# Nanobody variants against pyridoxamine 5'-phosphate oxidase

The surface this nanobody covers on pyridoxamine 5'-phosphate oxidase from Streptomycetaceae consists of a helix and the strands and loops beside it. The helix mixes arginines with leucines and alanines, while the neighboring strands present a glutamate, serines, a glycine and a tryptophan.

Target sequence: MSTTDSHPGPPGGPRGTIGPSPASRSEATIDAMKPDQIPSADTSPLDERQCLRLLAATRVGRVVYTVGALPAVLPTRYRLDADGSVLLSAAAGSELVRAVSGALVAFEAGEVSESDGSGWSVTVLGRADVTEARTPHEPAGLRRPGQVCIRIHAELVTGRLLPNAGAGRP

Starting nanobody (VHH, 116 residues): QLQLVESGGGLVQAGGSMRLSCAASGTISDAIVGWHRQAPGKQRELVAKIFSSYTKYDDSVKGRFTISRDNTKNTVYLQMNSLKVEDTAVYYCAAIEVDDKPRTYWGQGTQVTVSS

The two are predicted to dock like this:
């Protein structure tokens, strides 16, 4: 929860902290029916099932974790387990394994078009466990020397759909 | 269990057009639905996919193929224009669901043959 994914939430900020006083914001929302007048930075939230579908359709993401109070981001291949956990393979003695074992981490996967900005992003936040490496479907169940499996439990799954730059344009 | 049925394949001359349909037995409005193809002797490859308003195309078909969805009919379409002989393949519809586990559901496929 106290990781790099904290939204800057302007609780000390001027306007974002006035939750139910949306008079100027609601009229701006109505005017957002004219998106050429308002930046199209808005994303649409995805529900958990949509997020899991996207994670299941993708093979590469990034682990976000902490090393020495500093944020770190590591691209990695992954698989989605039946319970929604994210499975990674890593070298047993790696800094990643030491840093994430028993810790709360985030994992992000997404696709974004460079041409029109459309895409999606899904974040999984959860505790990471380290176990001996084996592929989930490998029939032999043999250990893979020098590798371990990192399981990131899907304790919180959030996602955003990024509409294209023209989605708000007629 | 989701069932997918492709239709619309057949024989077409190079430069021609064809539209494939993928009808689903259940709601697919929030599903990731894709068209894949497999030419003889080749691996199955993604052609196009759609998720909500997001679409993605293989580079070899970009500008020629358009994926779309009609949620009232639970149907996804692949409009194929400017067809080339290289587009000859069996085209499969696929949908990804996460019920009790992630699964990909496939249709039986429909043959598209582009003649020179």
């Amino acid at each position: 929860m106290s990781t790099t994914d904290s939204h800057p939430g302007p609780p000390g900020g001027p306007r974002g902290t006035i939750g139910p006083s949306p008079a100027s914001r609601s009229e701006a929302t109505i005017d957002a029916m004219k998106p050429d007048q308002i930046p199209s930075a808005d994303t649409s939230p995805l529900d958990e099932r949509q997020c899991l579908r996207l994670l299941a359709a993708t093979r590469v993401g990034r682990v976000v974790y902490t090393v020495g109070a500093l944020p770190a981001v590591l691209p990695t291949r992954y698989r989605l387990d039946a319970d929604g956990s994210v499975l990674l393979s890593a070298a047993a003695g790696s800094e990643l394994v030491r840093a994430v074992s028993g810790a709360l981490v985030a994992f992000e996967a997404g696709e974004v078009s460079e041409s029109d900005g459309s895409g999606w992003s899904v974040t999984v936040l959860g505790r990471a466990d380290v176990t001996e490496a084996r592929t989930p479907h490998e029939p032999a169940g043999l250990r893979r020397p020098g590798q371990v499996c990192i399981r990131i439990h899907a304790e919180l799954v959030t996602g955003r759909l990024l509409p294209n730059a023209g989605a708000g344009r007629p | 269990q989701l069932q997918l049925v492709e239709s619309g394949g057949g024989l077409v001359q190079a430069g021609g057009s064809m539209r494939l349909s993928c009808a689903a037995s259940g709601t697919i409005s929030d599903a990731i639905v894709g068209w894949h193809r497999q030419a003889p002797g080749k691996q199955r490859e993604l052609v196009a996919k759609i998720f909500s308003s997001y679409t993605k195309y293989d580079d070899s078909v970009k500008g020629r193929f358009t994926i779309s969805r009609d949620n009232t009919k639970n149907t996804v379409y692949l409009q194929m224009n400017s067809l080339k002989v290289e587009d000859t393949a069996v085209y499969y519809c696929a949908a990804i669901e996460v019920d009790d586990k992630p699964r990909t559901y496939w249709g039986q496929g429909t043959q598209v043959t582009v003649s020179s």

Numbering is sequential along each chain and follows no antibody scheme. All structures and outcomes here are computed rather than measured, with each change in predicted binding reflecting how a model scores the interface. Each step makes one mutation in the best design so far and is compared with that design.

## Step 1: E97Q

E97Q, in CDR3, scores below the starting design. Binder E97 forms a salt bridge with R53 on the target helix, and with glutamine there the model cannot place the nanobody reliably. The two side chains are similar in size, so the negative charge is probably what matters. E97 stays.

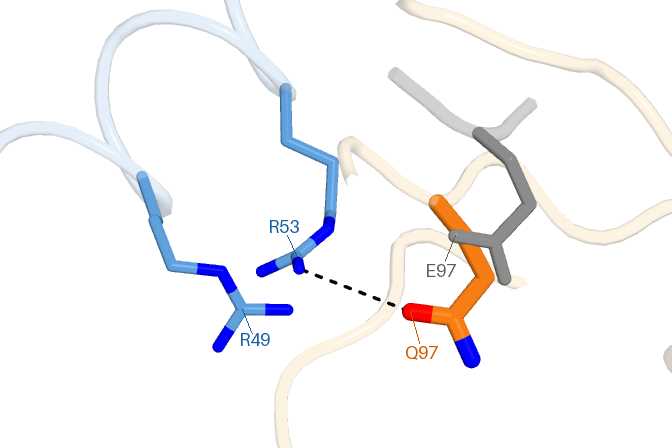
E97Q beside target R49 and R53, with the old side chain in gray, the new one in orange and target residues in blue. The close-ups each come from a single predicted structure, whose polar contacts are dashed; the discussion ignores those that don't recur across predictions.

## Step 2: Y54L

Y54L, in CDR2, is computed to be unfavorable and is dropped. The tyrosine hydrogen-bonds to target E111 and lies against S118, G119 and W120. The leucine variant yields no trustworthy complex, perhaps because a shorter, branched side chain cannot cover this strand as a flat ring does.

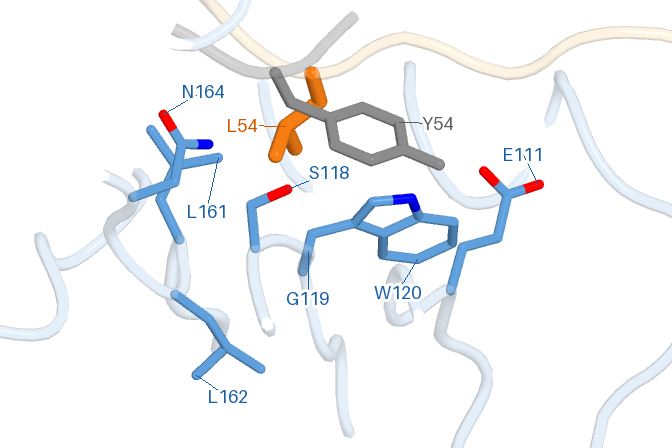
Y54L with target E111, S118, G119, W120 and their neighbors.

## Step 3: D99Q

D99Q, in CDR3, leaves the score about where it was. The aspartate's salt bridge with target R49 gives way to a glancing contact, which suggests that this charge pair contributes little. The design keeps D99.

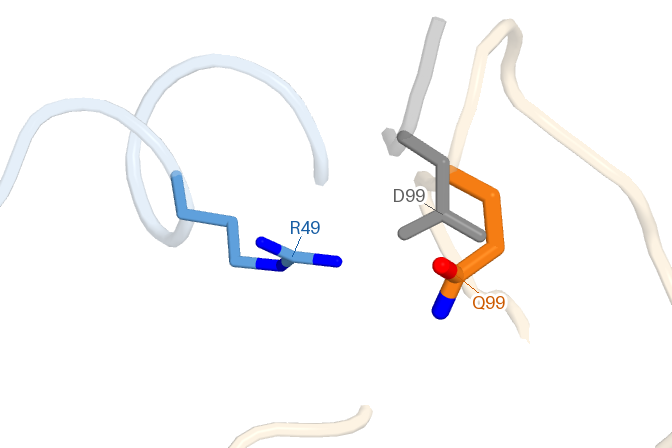
D99Q next to target R49.

## Step 4: V98L

The CDR3 mutation V98L is inferior by the score, so valine remains. V98 rests against target L52 and R53, and its backbone hydrogen-bonds to R49. With leucine, the binding arrangement becomes uncertain. The longer side chain may not fit so close to the helix.

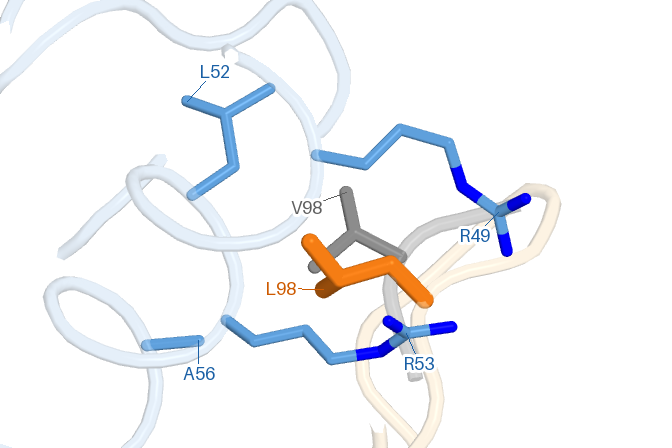
V98L with target R49, L52, R53 and A56.

## Step 5: K49N

In CDR2, K49N scores below the starting design and is set aside. Binder K49 forms a salt bridge with target E111, whereas the asparagine variant cannot be positioned with confidence. Being short and neutral, asparagine probably lacks both the reach and the charge for this pairing.

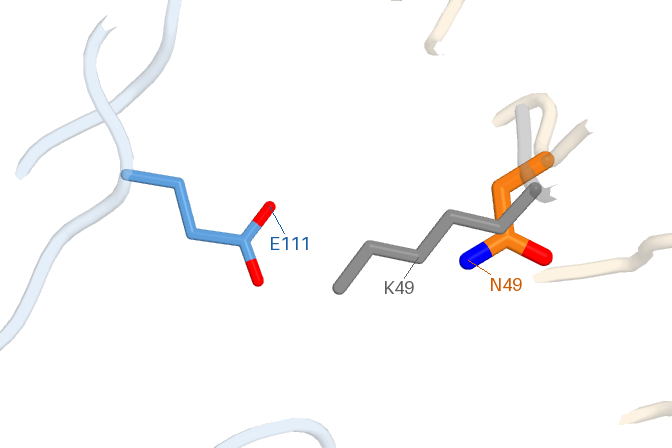
Binder mutation K49N and target E111.

## Step 6: Y54F

Y54F, in CDR2, is superior by the score and is carried forward. Removing the hydroxyl ends the hydrogen bond to target E111, but the ring now lies against E111 and S113 as well as S118, G119 and W120. Elsewhere, binder V98 loses its backbone hydrogen bond to target R49. Taken with Y54L, this suggests that the patch rewards broad aromatic contact more than a polar bond.

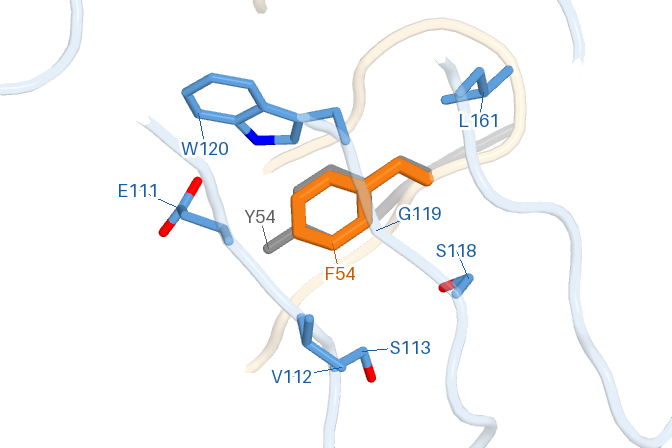
Y54F among target E111, V112, S113, S118, G119 and W120.

## Step 7: I32V

I32V, in CDR1, is computed to be favorable and joins Y54F. Valine keeps the contacts with target R53 and L54 and adds A57. Binder I96 also gains contact with target R53 and A56, and binder F54 with target V112. Trimming one carbon may let the nanobody settle closer to the helix.

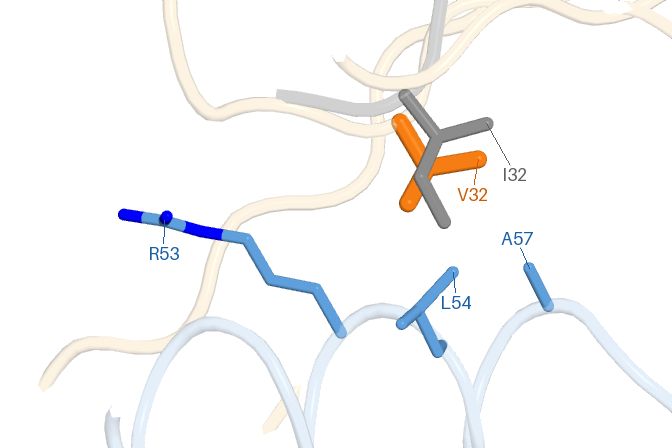
I32V with target R53, L54 and A57.

## Step 8: P102V

With P102V in CDR3, the nanobody scores above the best design so far, and the mutation is kept. Proline touches target A56, L80 and A82. Valine gives up A56 but adds a hydrogen bond between its backbone and that of A82. Proline has no backbone NH, so supplying one plausibly explains the gain.

Meanwhile, binder V98 trades target R53 for R49, and two salt bridges disappear: binder K56 to target E111, and binder D99 to target R49.

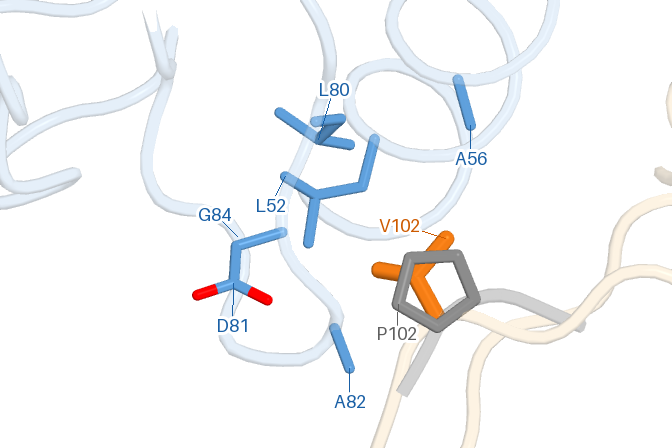
P102V with target A56, L80, A82 and nearby residues.

## Step 9: F51H

F51H, in CDR2, is computed to be unfavorable, and F51 is retained. Phenylalanine spans target L46, Q50 and L54, while histidine reaches only L54. The smaller, more polar ring seems a poor match for this leucine-rich patch, even though binder K56 regains its salt bridge with target E111.

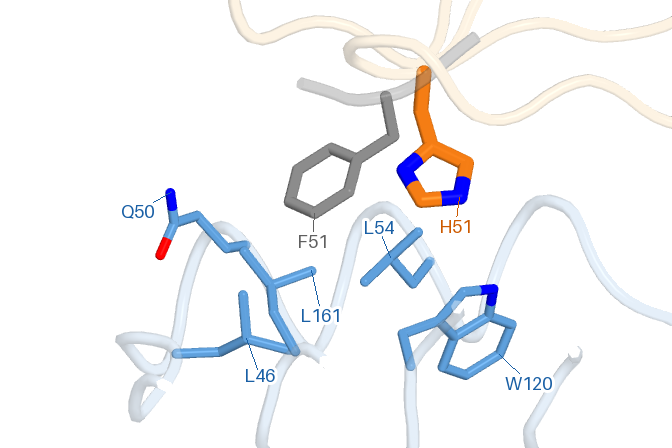
F51H with target L46, Q50, L54, W120 and L161.

## Step 10: V102W

V102W, in CDR3, scores below the best design so far, which keeps valine. Tryptophan adds target L52, A56 and D81 to the contacts with L80 and A82, and it hydrogen-bonds to the backbone of D81 and A82. Binder K56 and V98 also regain contacts.

However, the backbone-to-backbone bond with target A82 is gone, as are binder K49's hydrogen bond to target A57, I96's contact with A56 and K101's with A82. The bulky ring may gain its contacts by displacing more useful ones.

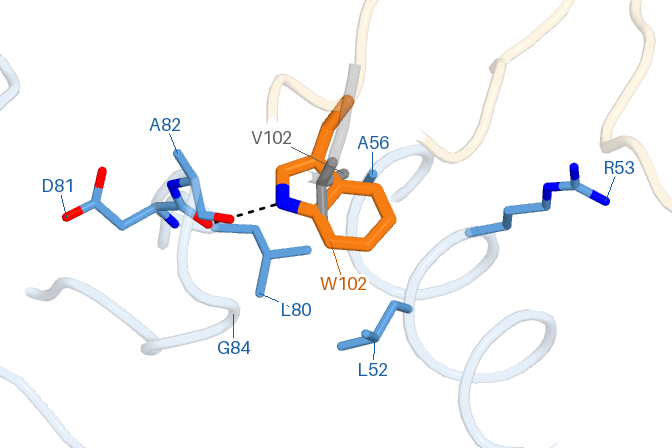
V102W among target L52, A56, L80, D81 and A82.

## Step 11: I96L

I96L, in CDR3, is inferior by the score and is not adopted. Isoleucine touches target R53, A56 and A57, and leucine keeps only the alanines. Binder V102 loses its backbone bond to target A82, while V98 loses contact with target R49 and K101 with A82. New polar links from binder D30 to target Q50 and from K56 to E111 do not compensate. The altered branching may shift CDR3.

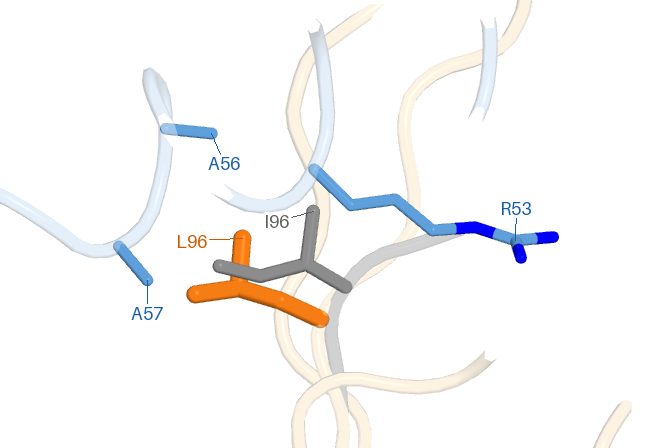
I96L facing target R53, A56 and A57.

## Step 12: K56A

K56A, in CDR2, makes no clear difference to the score, and lysine stays. In this background K56 only grazes target E111 and V112, and alanine only brushes E111, so there appears to be little to lose.

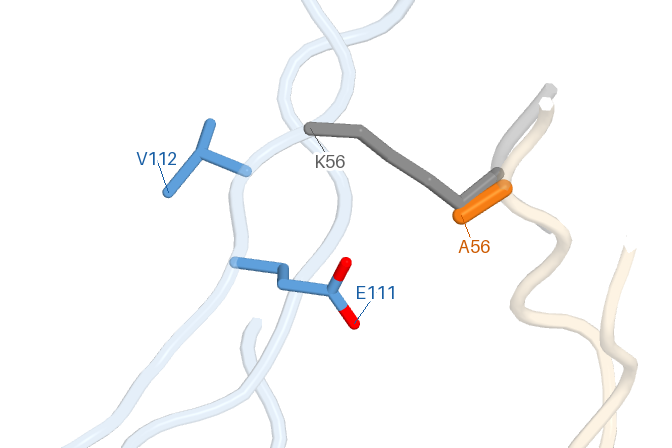
K56A near target E111 and V112.

## Step 13: D30G

The CDR1 mutation D30G scores about level with the best design so far and is not taken up. Both residues hydrogen-bond to target R53 through their own backbone, an interaction that needs no side chain.

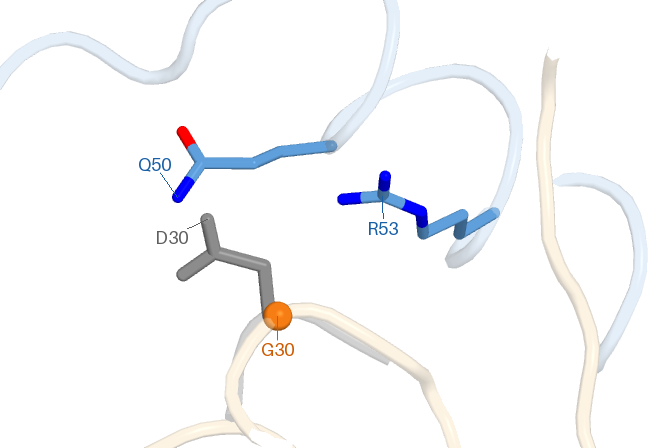
D30G with target Q50 and R53.

## Step 14: I96E

I96E, in CDR3, is computed to be roughly neutral, leaving isoleucine in place. Like leucine, glutamate touches target A56 and A57 but not R53, and it brings many of the same changes elsewhere. In addition, binder K49 loses its bond to target A57, and binder V98 reaches target A82.

Unlike leucine, glutamate preserves the backbone bond between binder V102 and target A82. Losing that bond is thus a likelier cause of the I96L result than losing contact with R53.

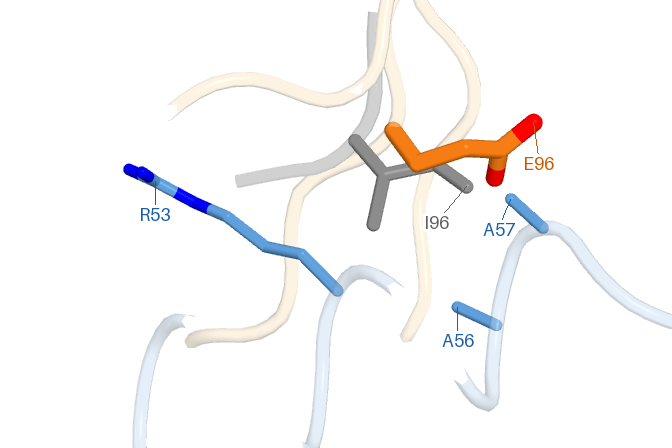
I96E beside target R53, A56 and A57.

## Step 15: I96A

With I96A, the score is again essentially unchanged, and I96 remains. Alanine keeps the contact with target R53 and gives up A56 and A57. Side-chain bulk at this CDR3 position therefore seems to add little.

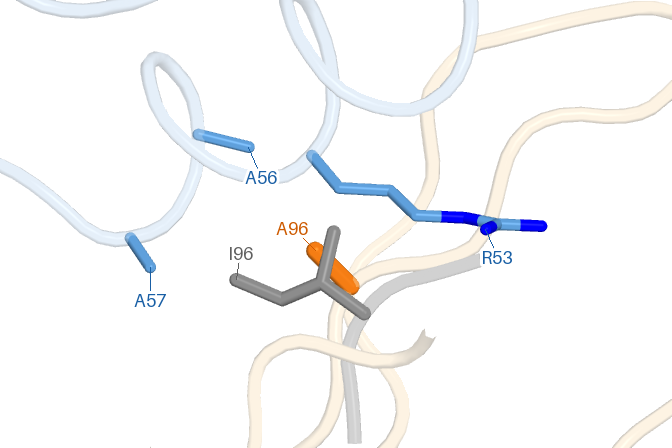
I96A with target R53, A56 and A57.

## Step 16: D30S

D30S, in CDR1, scores on a par with the best design so far, so D30 stays. Serine maintains the backbone hydrogen bond to target R53, as glycine does, which again suggests that the aspartate's charge is dispensable.

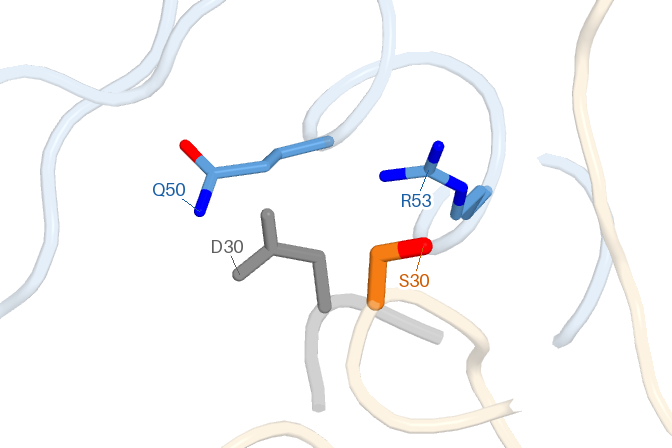
D30S near target Q50 and R53.

## The design with I32V, Y54F and P102V

The best design overall carries I32V, Y54F and P102V. It scores far above the start, and its interface is predicted with confidence.

Final sequence: QLQLVESGGGLVQAGGSMRLSCAASGTISDAVVGWHRQAPGKQRELVAKIFSSFTKYDDSVKGRFTISRDNTKNTVYLQMNSLKVEDTAVYYCAAIEVDDKVRTYWGQGTQVTVSS

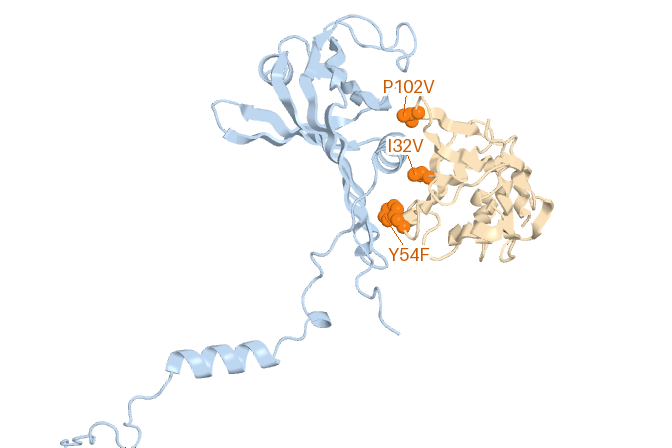
The whole final complex, with the target in pale blue, the binder in pale orange and the side chains that differ from the start as orange spheres.

## What this target wants from a binder

The predictions favor two charged anchors: binder E97 opposite target R53, and binder K49 opposite target E111. The charges at binder positions 30, 56 and 99 appear optional.

They also favor nonpolar side chains sized to each patch. Phenylalanine suits binder position 51, against target L46, Q50 and L54, and position 54, over the strands bearing target E111 and W120. Compact valines suit positions 32 and 98 along the helix. Valine also suits position 102, where the binder backbone can pair with target A82. Position 96 accepts isoleucine, alanine or glutamate.

The changes to avoid, by these predictions, are neutralizing either anchor, placing histidine at binder position 51 or leucine at 54, 96 or 98, and putting a residue as large as tryptophan at 102.